Side-chain changes in a minibinder for ribonuclease VapC

The target, ribonuclease VapC from candidate division MSBL1: MATEVLLDTNYLLAWHRQDDELHPRAETVQKTLARARPIHIVLDCVYSELIAVLARVRVKKEGKPREFLKEESKLRDTYWDSLVPMAYVGGQDLLERAIDVSREAAEKHGAGISPHDAMILIYAHEHGIPFLVSFDEDLGKVGTIEGKELEVTILDDENCEKLLNEEPDDE

The starting binder, 76 residues long: SKALKRRLKELKKKIKKNRLEIRRVGVEVIELKRQGSPKAAKAAKKLEKLYDRDAELQHQAQNVEYDLYDEEQRNQ

In silico complex, binder last:
Amino acid sequence: MATEVLLDTNYLLAWHRQDDELHPRAETVQKTLARARPIHIVLDCVYSELIAVLARVRVKKEGKPREFLKEESKLRDTYWDSLVPMAYVGGQDLLERAIDVSREAAEKHGAGISPHDAMILIYAHEHGIPFLVSFDEDLGKVGTIEGKELEVTILDDENCEKLLNEEPDDE
Amino acid sequence: SKALKRRLKELKKKIKKNRLEIRRVGVEVIELKRQGSPKAAKAAKKLEKLYDRDAELQHQAQNVEYDLYDEEQRNQ
Repeated sequence: MATEVLLDTNYLLAWHRQDDELHPRAETVQKTLARARPIHIVLDCVYSELIAVLARVRVKKEGKPREFLKEESKLRDTYWDSLVPMAYVGGQDLLERAIDVSREAAEKHGAGISPHDAMILIYAHEHGIPFLVSFDEDLGKVGTIEGKELEVTILDDENCEKLLNEEPDDE
Repeated sequence: SKALKRRLKELKKKIKKNRLEIRRVGVEVIELKRQGSPKAAKAAKKLEKLYDRDAELQHQAQNVEYDLYDEEQRNQ
């Protein structure tokens, strides 16, 4: 049975941009993903953030709107039809929950995570998703979420081999 | 390969079609429940099958994407 893994914005950005300084780390993760063949999950909110960051970097910082358009088109072809909506967790209380989780992370764990990162953690926790791929070191500091032990494992290029060992089936 | 890319394109079309049906049936379930209709249970069961179909199609498409990645690595 295939293991589920959430992919966050910084991994996707690093993987899809060869000029990103984190690209070599993302390449290592991608090779492991291709071997393990997990069910990878890209949330609609993650995709939205990815496009926002890409536009900020390519259009505003670098003045290269044609590069942004090419990259957005390619990302849309790859992910658009397979995005997973946050709708299950939905509603007004999701934002408040995310802000409260962000505050809890800072207060209890010294972790600087955005409410956006908190929404991803809430999704993983609610749905029992075992893995989240991220290069954000502060996500790894989060020990609890809404007063409960956080069971999602944060994967990066140094530990993603855990995907290869997860839930072996008896033959 | 061109066959793998064609297969992926076909799967993505099926996903899009199935998700349109999920939207249509999802609205139907909500309306039937508001009416207190006994037909709500049958519509909900149909919606569950459509979600199962979505998961299966996603799994198939992602396996093709991994096959394309492996093929690309062999050609470098």

The site takes in the target's helical residues Q30 to A34, the loop and strand from R37 to I41, and the stretch from D77 to V84. The binder faces it with two helices. Structures and binding outcomes here are all computational predictions, not measurements. Every mutation is in the binder and is applied to, and judged against, the best design so far.

1. Y66D replaces a helix 2 tyrosine that rests against target L33, A34, R37, P38 and H40 and hydrogen-bonds to H40 and the P38 backbone. The prediction flags a large loss of affinity, and Y66 stays. No reliable pose emerges. Aspartate is probably too short to fill the ring's space or reach its partners.

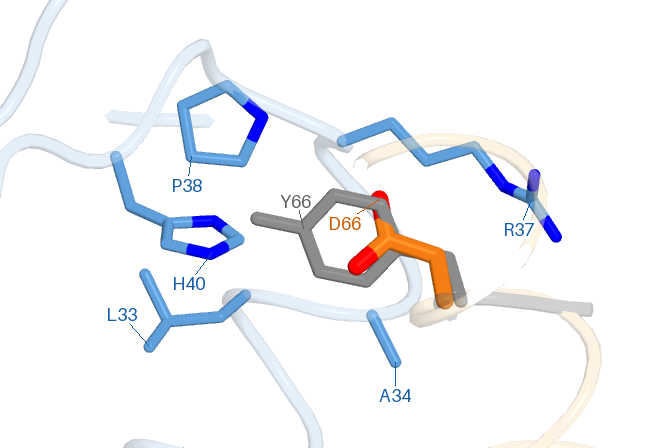
Y66D overlaid on the earlier pose, with the old side chain gray, the new one orange, and target L33, A34, R37, P38 and H40 blue. Only one of the repeated predictions is pictured each time, with dashes for its possible hydrogen bonds; the description keeps to bonds found in a majority of the models.

2. Y66F keeps that ring and removes only the hydroxyl. Predicted affinity is sharply reduced, so the starting design stands. Again the binder cannot be placed with confidence, which suggests that the hydroxyl's bonds to target P38 and H40 are needed alongside the packing.

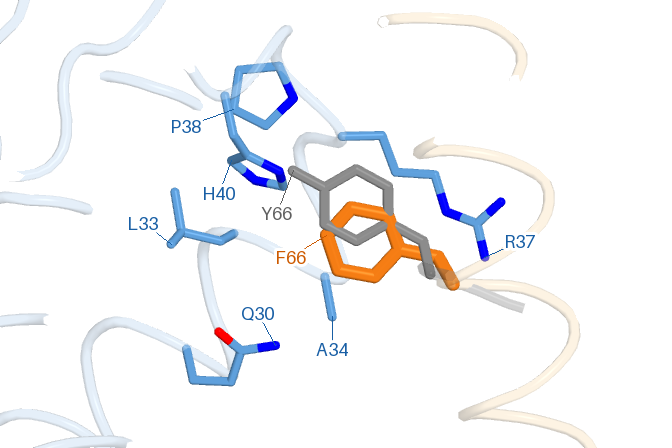
Y66F beside target L33, A34, P38 and H40.

3. E65Q neutralizes a helix 2 glutamate that only grazes target H40 and T78. When it is introduced, modelled binding improves, and Q65 is carried forward. Its own contacts remain marginal, while binder K16 now leans on target D81. Shedding negative charge may suit a site containing D77 and D81, though the contacts do not settle the reason.

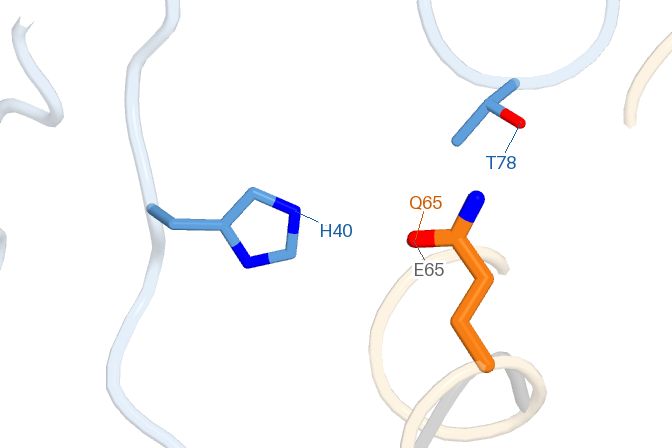
E65Q with target H40 and T78.

4. V27K puts a charge at a helix 1 position with no lasting target contact. Predicted binding is essentially unchanged, and V27 stays. The lysine finds no partner either, presumably because it lies outside the interface.

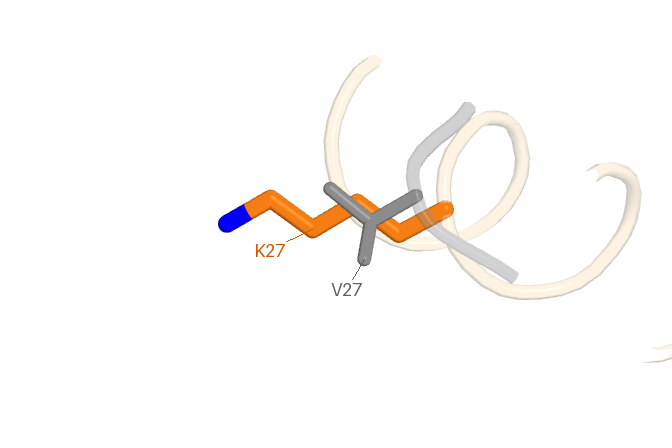
V27K, with no target residue near enough to draw.

5. Y51F removes the hydroxyl from a helix 2 tyrosine that does not consistently touch the target. The computed effect is about neutral, and the mutation is not kept. Phenylalanine is equally unengaged, so this hydroxyl seems dispensable.

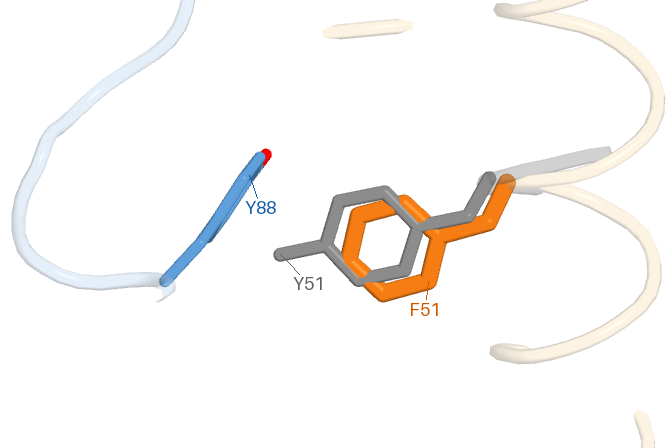
Y51F with target Y88.

6. K16R/Q58R/D70L alters both helices. Binder K16 lies against target D81, Q58 bonds to the D81 backbone and touches S82, and D70 forms a salt bridge with target R37. The combination yields a tighter predicted binder and becomes the best design so far. R16 adds a salt bridge to D81, R58 loses the backbone bond but covers target S82 and V84, and L70 trades its predecessor's salt bridge for packing against target A34. Binder H59 also gains a bond to the R37 backbone. New charge pairing and nonpolar contact may both help, but no single mutation can take the credit.

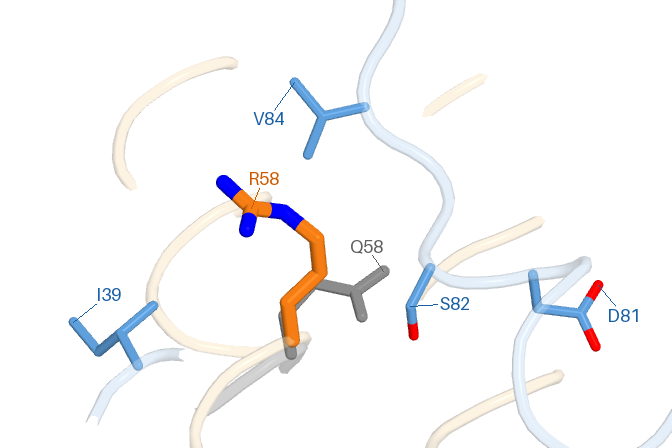
Q58R with target I39, D81, S82 and V84.

7. R58T/H59W/Q62V changes a cluster on helix 2. R58 covers target S82 and V84, H59 touches target I39 and bonds to the R37 backbone, and Q62 lies against target H40 and bonds to its backbone. The prediction points to a large affinity loss, and the variant is dropped. It has no dependable pose. Valine cannot make glutamine's hydrogen bond and tryptophan may crowd the loop, but the effects cannot be separated.

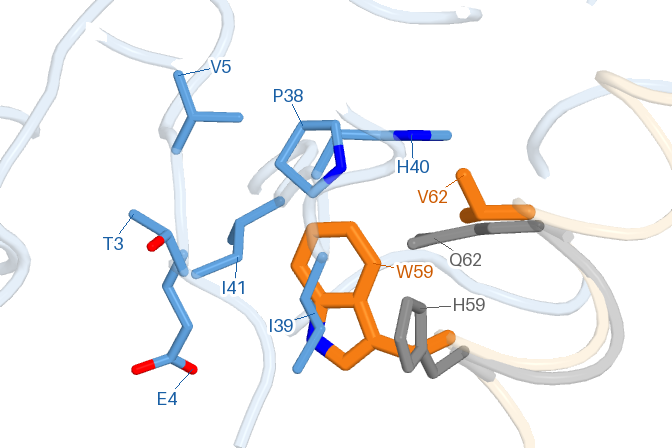
H59W and Q62V overlaid on the earlier pose, near target P38, I39, H40 and I41.

8. H59M changes only the histidine that meets target I39 and the R37 backbone. Predicted affinity is reduced, so H59 stays. Methionine still packs against I39, but its side chain cannot donate a hydrogen bond, and the missing link to R37 is the likely cost.

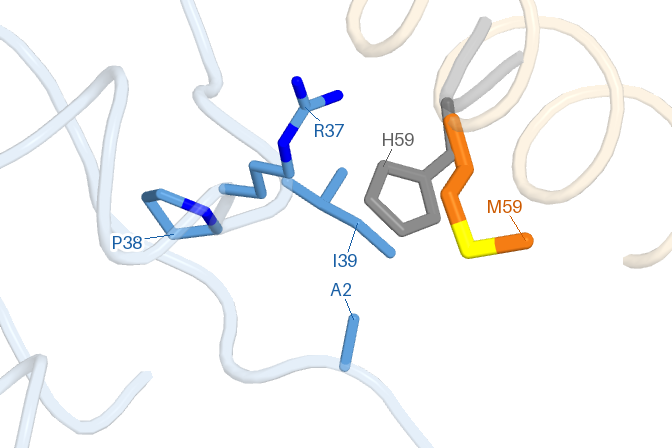
H59M with target A2, R37, P38 and I39.

9. Y66H puts a smaller, polar ring in place of the tyrosine bonded to target P38 and H40. Modelled binding declines steeply, and Y66 is retained. Histidine touches target L33, A34 and R37 but loses P38 and H40, while binder Y69 slips off target K31 and A34. It probably cannot reach as far as the tyrosine hydroxyl, and a new bond from binder R58 to the H40 backbone does not compensate.

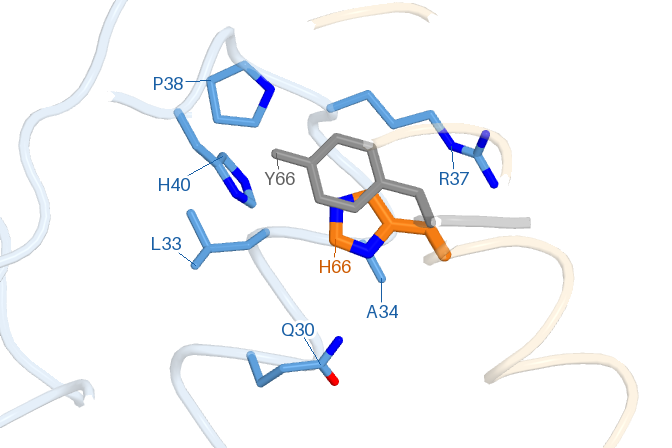
Y66H among target L33, A34, R37, P38 and H40.

10. Y69F takes the hydroxyl off a helix 2 tyrosine lying across target W15, Q30, K31 and A34. Predicted binding remains about the same, and Y69 stays. Phenylalanine keeps all those contacts, so here, unlike at position 66, the ring appears sufficient.

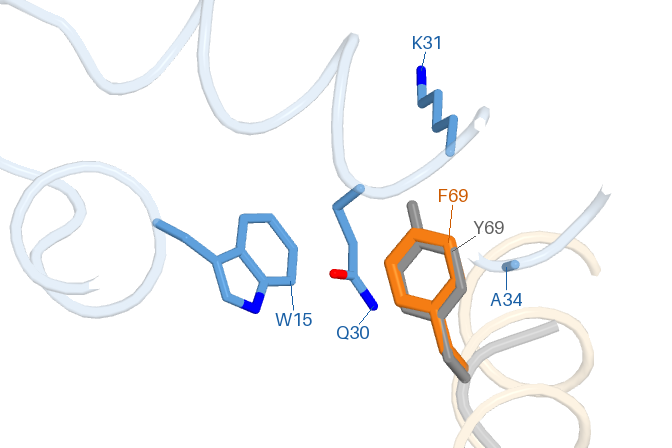
Y69F with target W15, Q30, K31 and A34.

11. K12I/R19H/Y66K replaces the tyrosine at target P38 and H40 along with two helix 1 residues. K12 bonds to both the backbone and carboxylate of target D77 and touches D81, while R19 bonds to the backbone of target L83. The computed effect is a large reduction in binding, and the variant is discarded. No trustworthy pose results. Losing Y66 could explain this alone, so we learn little about positions 12 and 19.

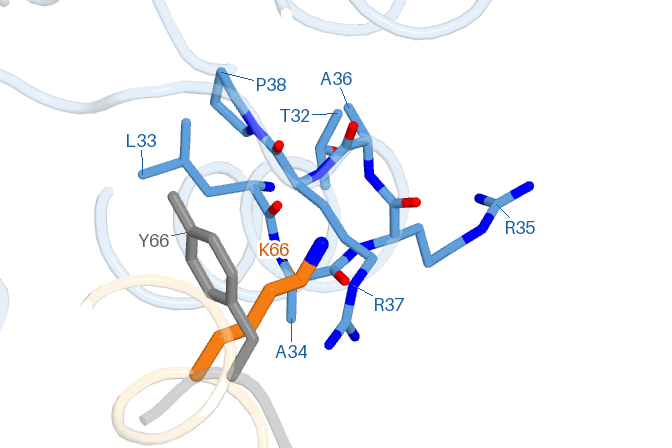
Y66K overlaid on the earlier pose, near target L33, A34, R37 and P38.

12. S37D adds a negative charge to a binder loop, at a position with no stable target contact. It yields a roughly equivalent predicted binder and is not adopted. The aspartate is also unengaged, probably too distant to matter.

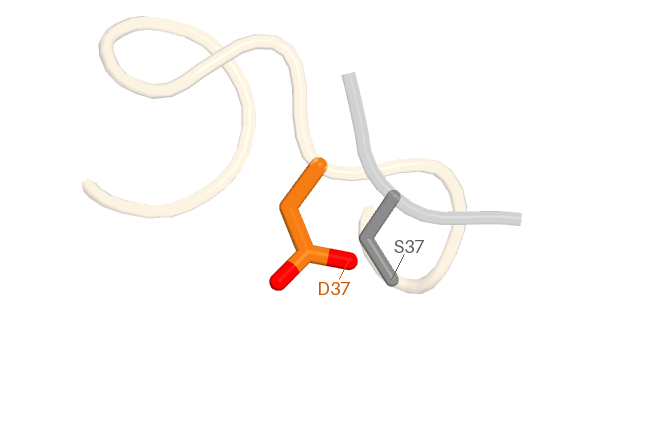
S37D, with no target residue within drawing range.

13. H59E puts an acid in place of the histidine that contacts target I39 and the R37 backbone. The prediction flags a large affinity loss, and H59 remains. Glutamate keeps I39 but loses the backbone bond. Binder R58 also loses target V84, and Y66 its packing against H40. A carboxylate cannot donate to a backbone carbonyl and may repel it, unsettling the neighbours.

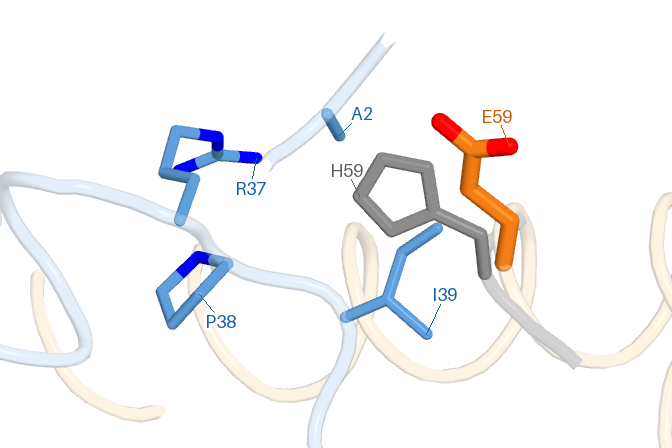
H59E with target A2, R37, P38 and I39.

14. D67Y replaces the helix 2 aspartate that forms a salt bridge with target R37. Predicted affinity is greatly reduced, so D67 stays. The binder's placement becomes uncertain. With D70 already gone, this removes R37's remaining salt bridge to the binder, although tyrosine's bulk may also be responsible.

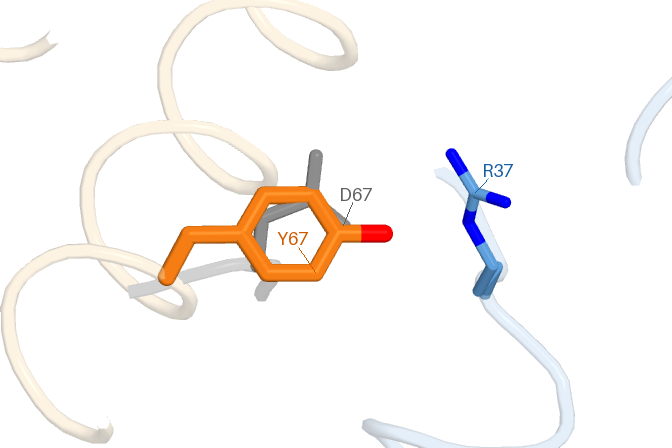
D67Y beside target R37.

15. R16K/Q65E/L70D restores three starting residues. In the best design so far, R16 pairs with target D81, Q65 now bonds to the backbone of target T78, and L70 touches target A34. With these reversions, modelled binding declines, and none is kept. K16 has no steady partner, E65 only brushes H40 and T78, and D70 regains target R37. Binder K12 loses its D77 salt bridge and H59 its backbone bond. Together, these losses apparently outweigh the recovered charge pair.

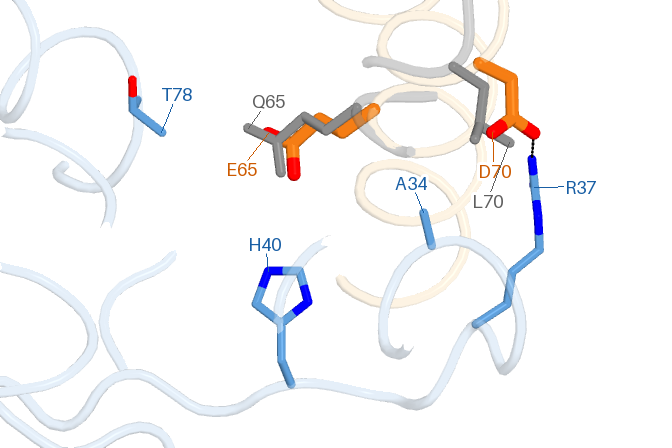
L70D and Q65E with target A34, R37, H40 and T78.

16. Q65N shortens the amide side chain that reaches the backbone of target T78. Predicted binding deteriorates, and Q65 stays. Asparagine makes no lasting contact, and binder R58 loses target V84. Neutrality alone seems insufficient here, with glutamine's extra carbon probably supplying the necessary reach.

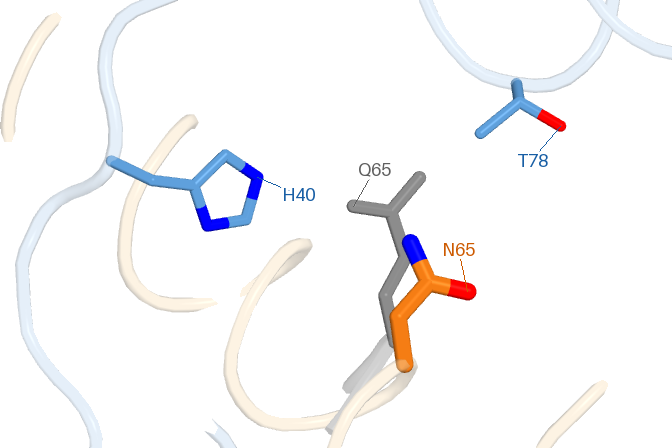
Q65N with target H40 and T78.

17. R16Y/H59W/Q62L replaces the arginine paired with target D81 and the residues bonded to the backbones of target R37 and H40. The computed effect is a severe reduction in binding, and the variant is set aside. No convincing pose is found. Bulky or nonpolar groups probably substitute poorly for these polar links, though the blame cannot be assigned individually.

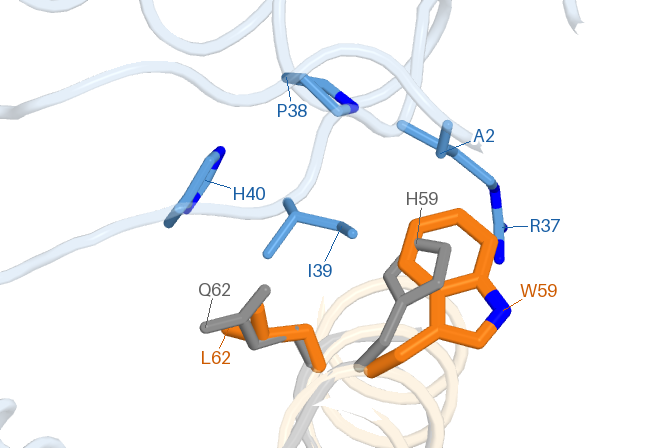
H59W and Q62L overlaid on the earlier pose, near target R37, P38, I39 and H40.

18. A55V enlarges a helix 2 alanine that has no consistent target contact. It yields a tighter predicted binder and is kept. Valine reaches target I39, probably extending the nonpolar contact there while leaving the surrounding hydrogen bonds intact.

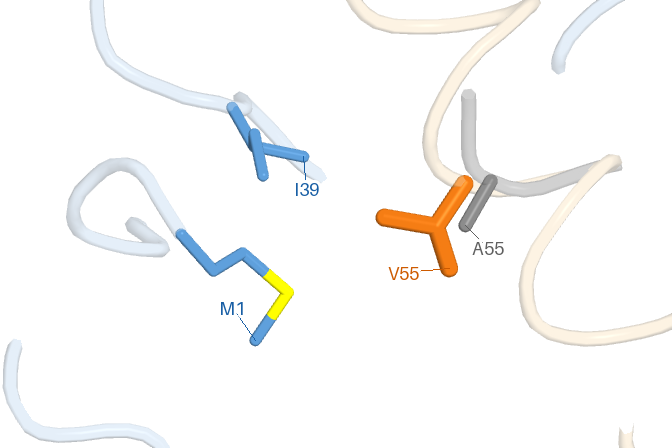
A55V with target M1 and I39.

The best design overall carries K16R/A55V/Q58R/E65Q/D70L and is predicted to bind far better than the start, with a confidently modelled interface: SKALKRRLKELKKKIRKNRLEIRRVGVEVIELKRQGSPKAAKAAKKLEKLYDRDVELRHQAQNVQYDLYLEEQRNQ

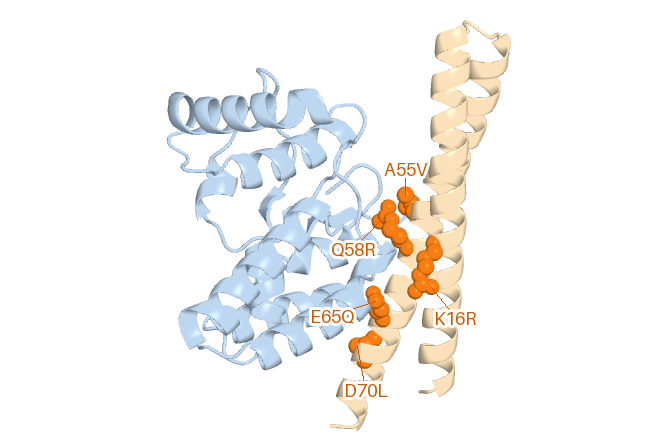
The final complex, with the target pale blue, the binder pale orange, and side chains that differ from the start as orange spheres.

The predictions favor a helix 2 that combines packing with hydrogen bonds to the target's backbone. The clearest preferences are tyrosine at binder position 66 for target P38 and H40, histidine at 59 for the R37 backbone, aspartate at 67 for the R37 charge, and glutamine at 65 for T78. Valine at 55 suits target I39, and either tyrosine or phenylalanine serves at 69.

On helix 1, the favored design presents basic K12, R16 and R19 to the target stretch from D77 to L83. These residues, like binder R58, Q62 and L70, are changed only in combinations, so their individual worth is less certain. The predictions argue against shortening side chains that reach the target backbone, removing their hydrogen-bond donors, placing an acid at 59, or trading D67 for a bulky ring. The changes tried at binder positions 27, 37 and 51 offer no predicted gain.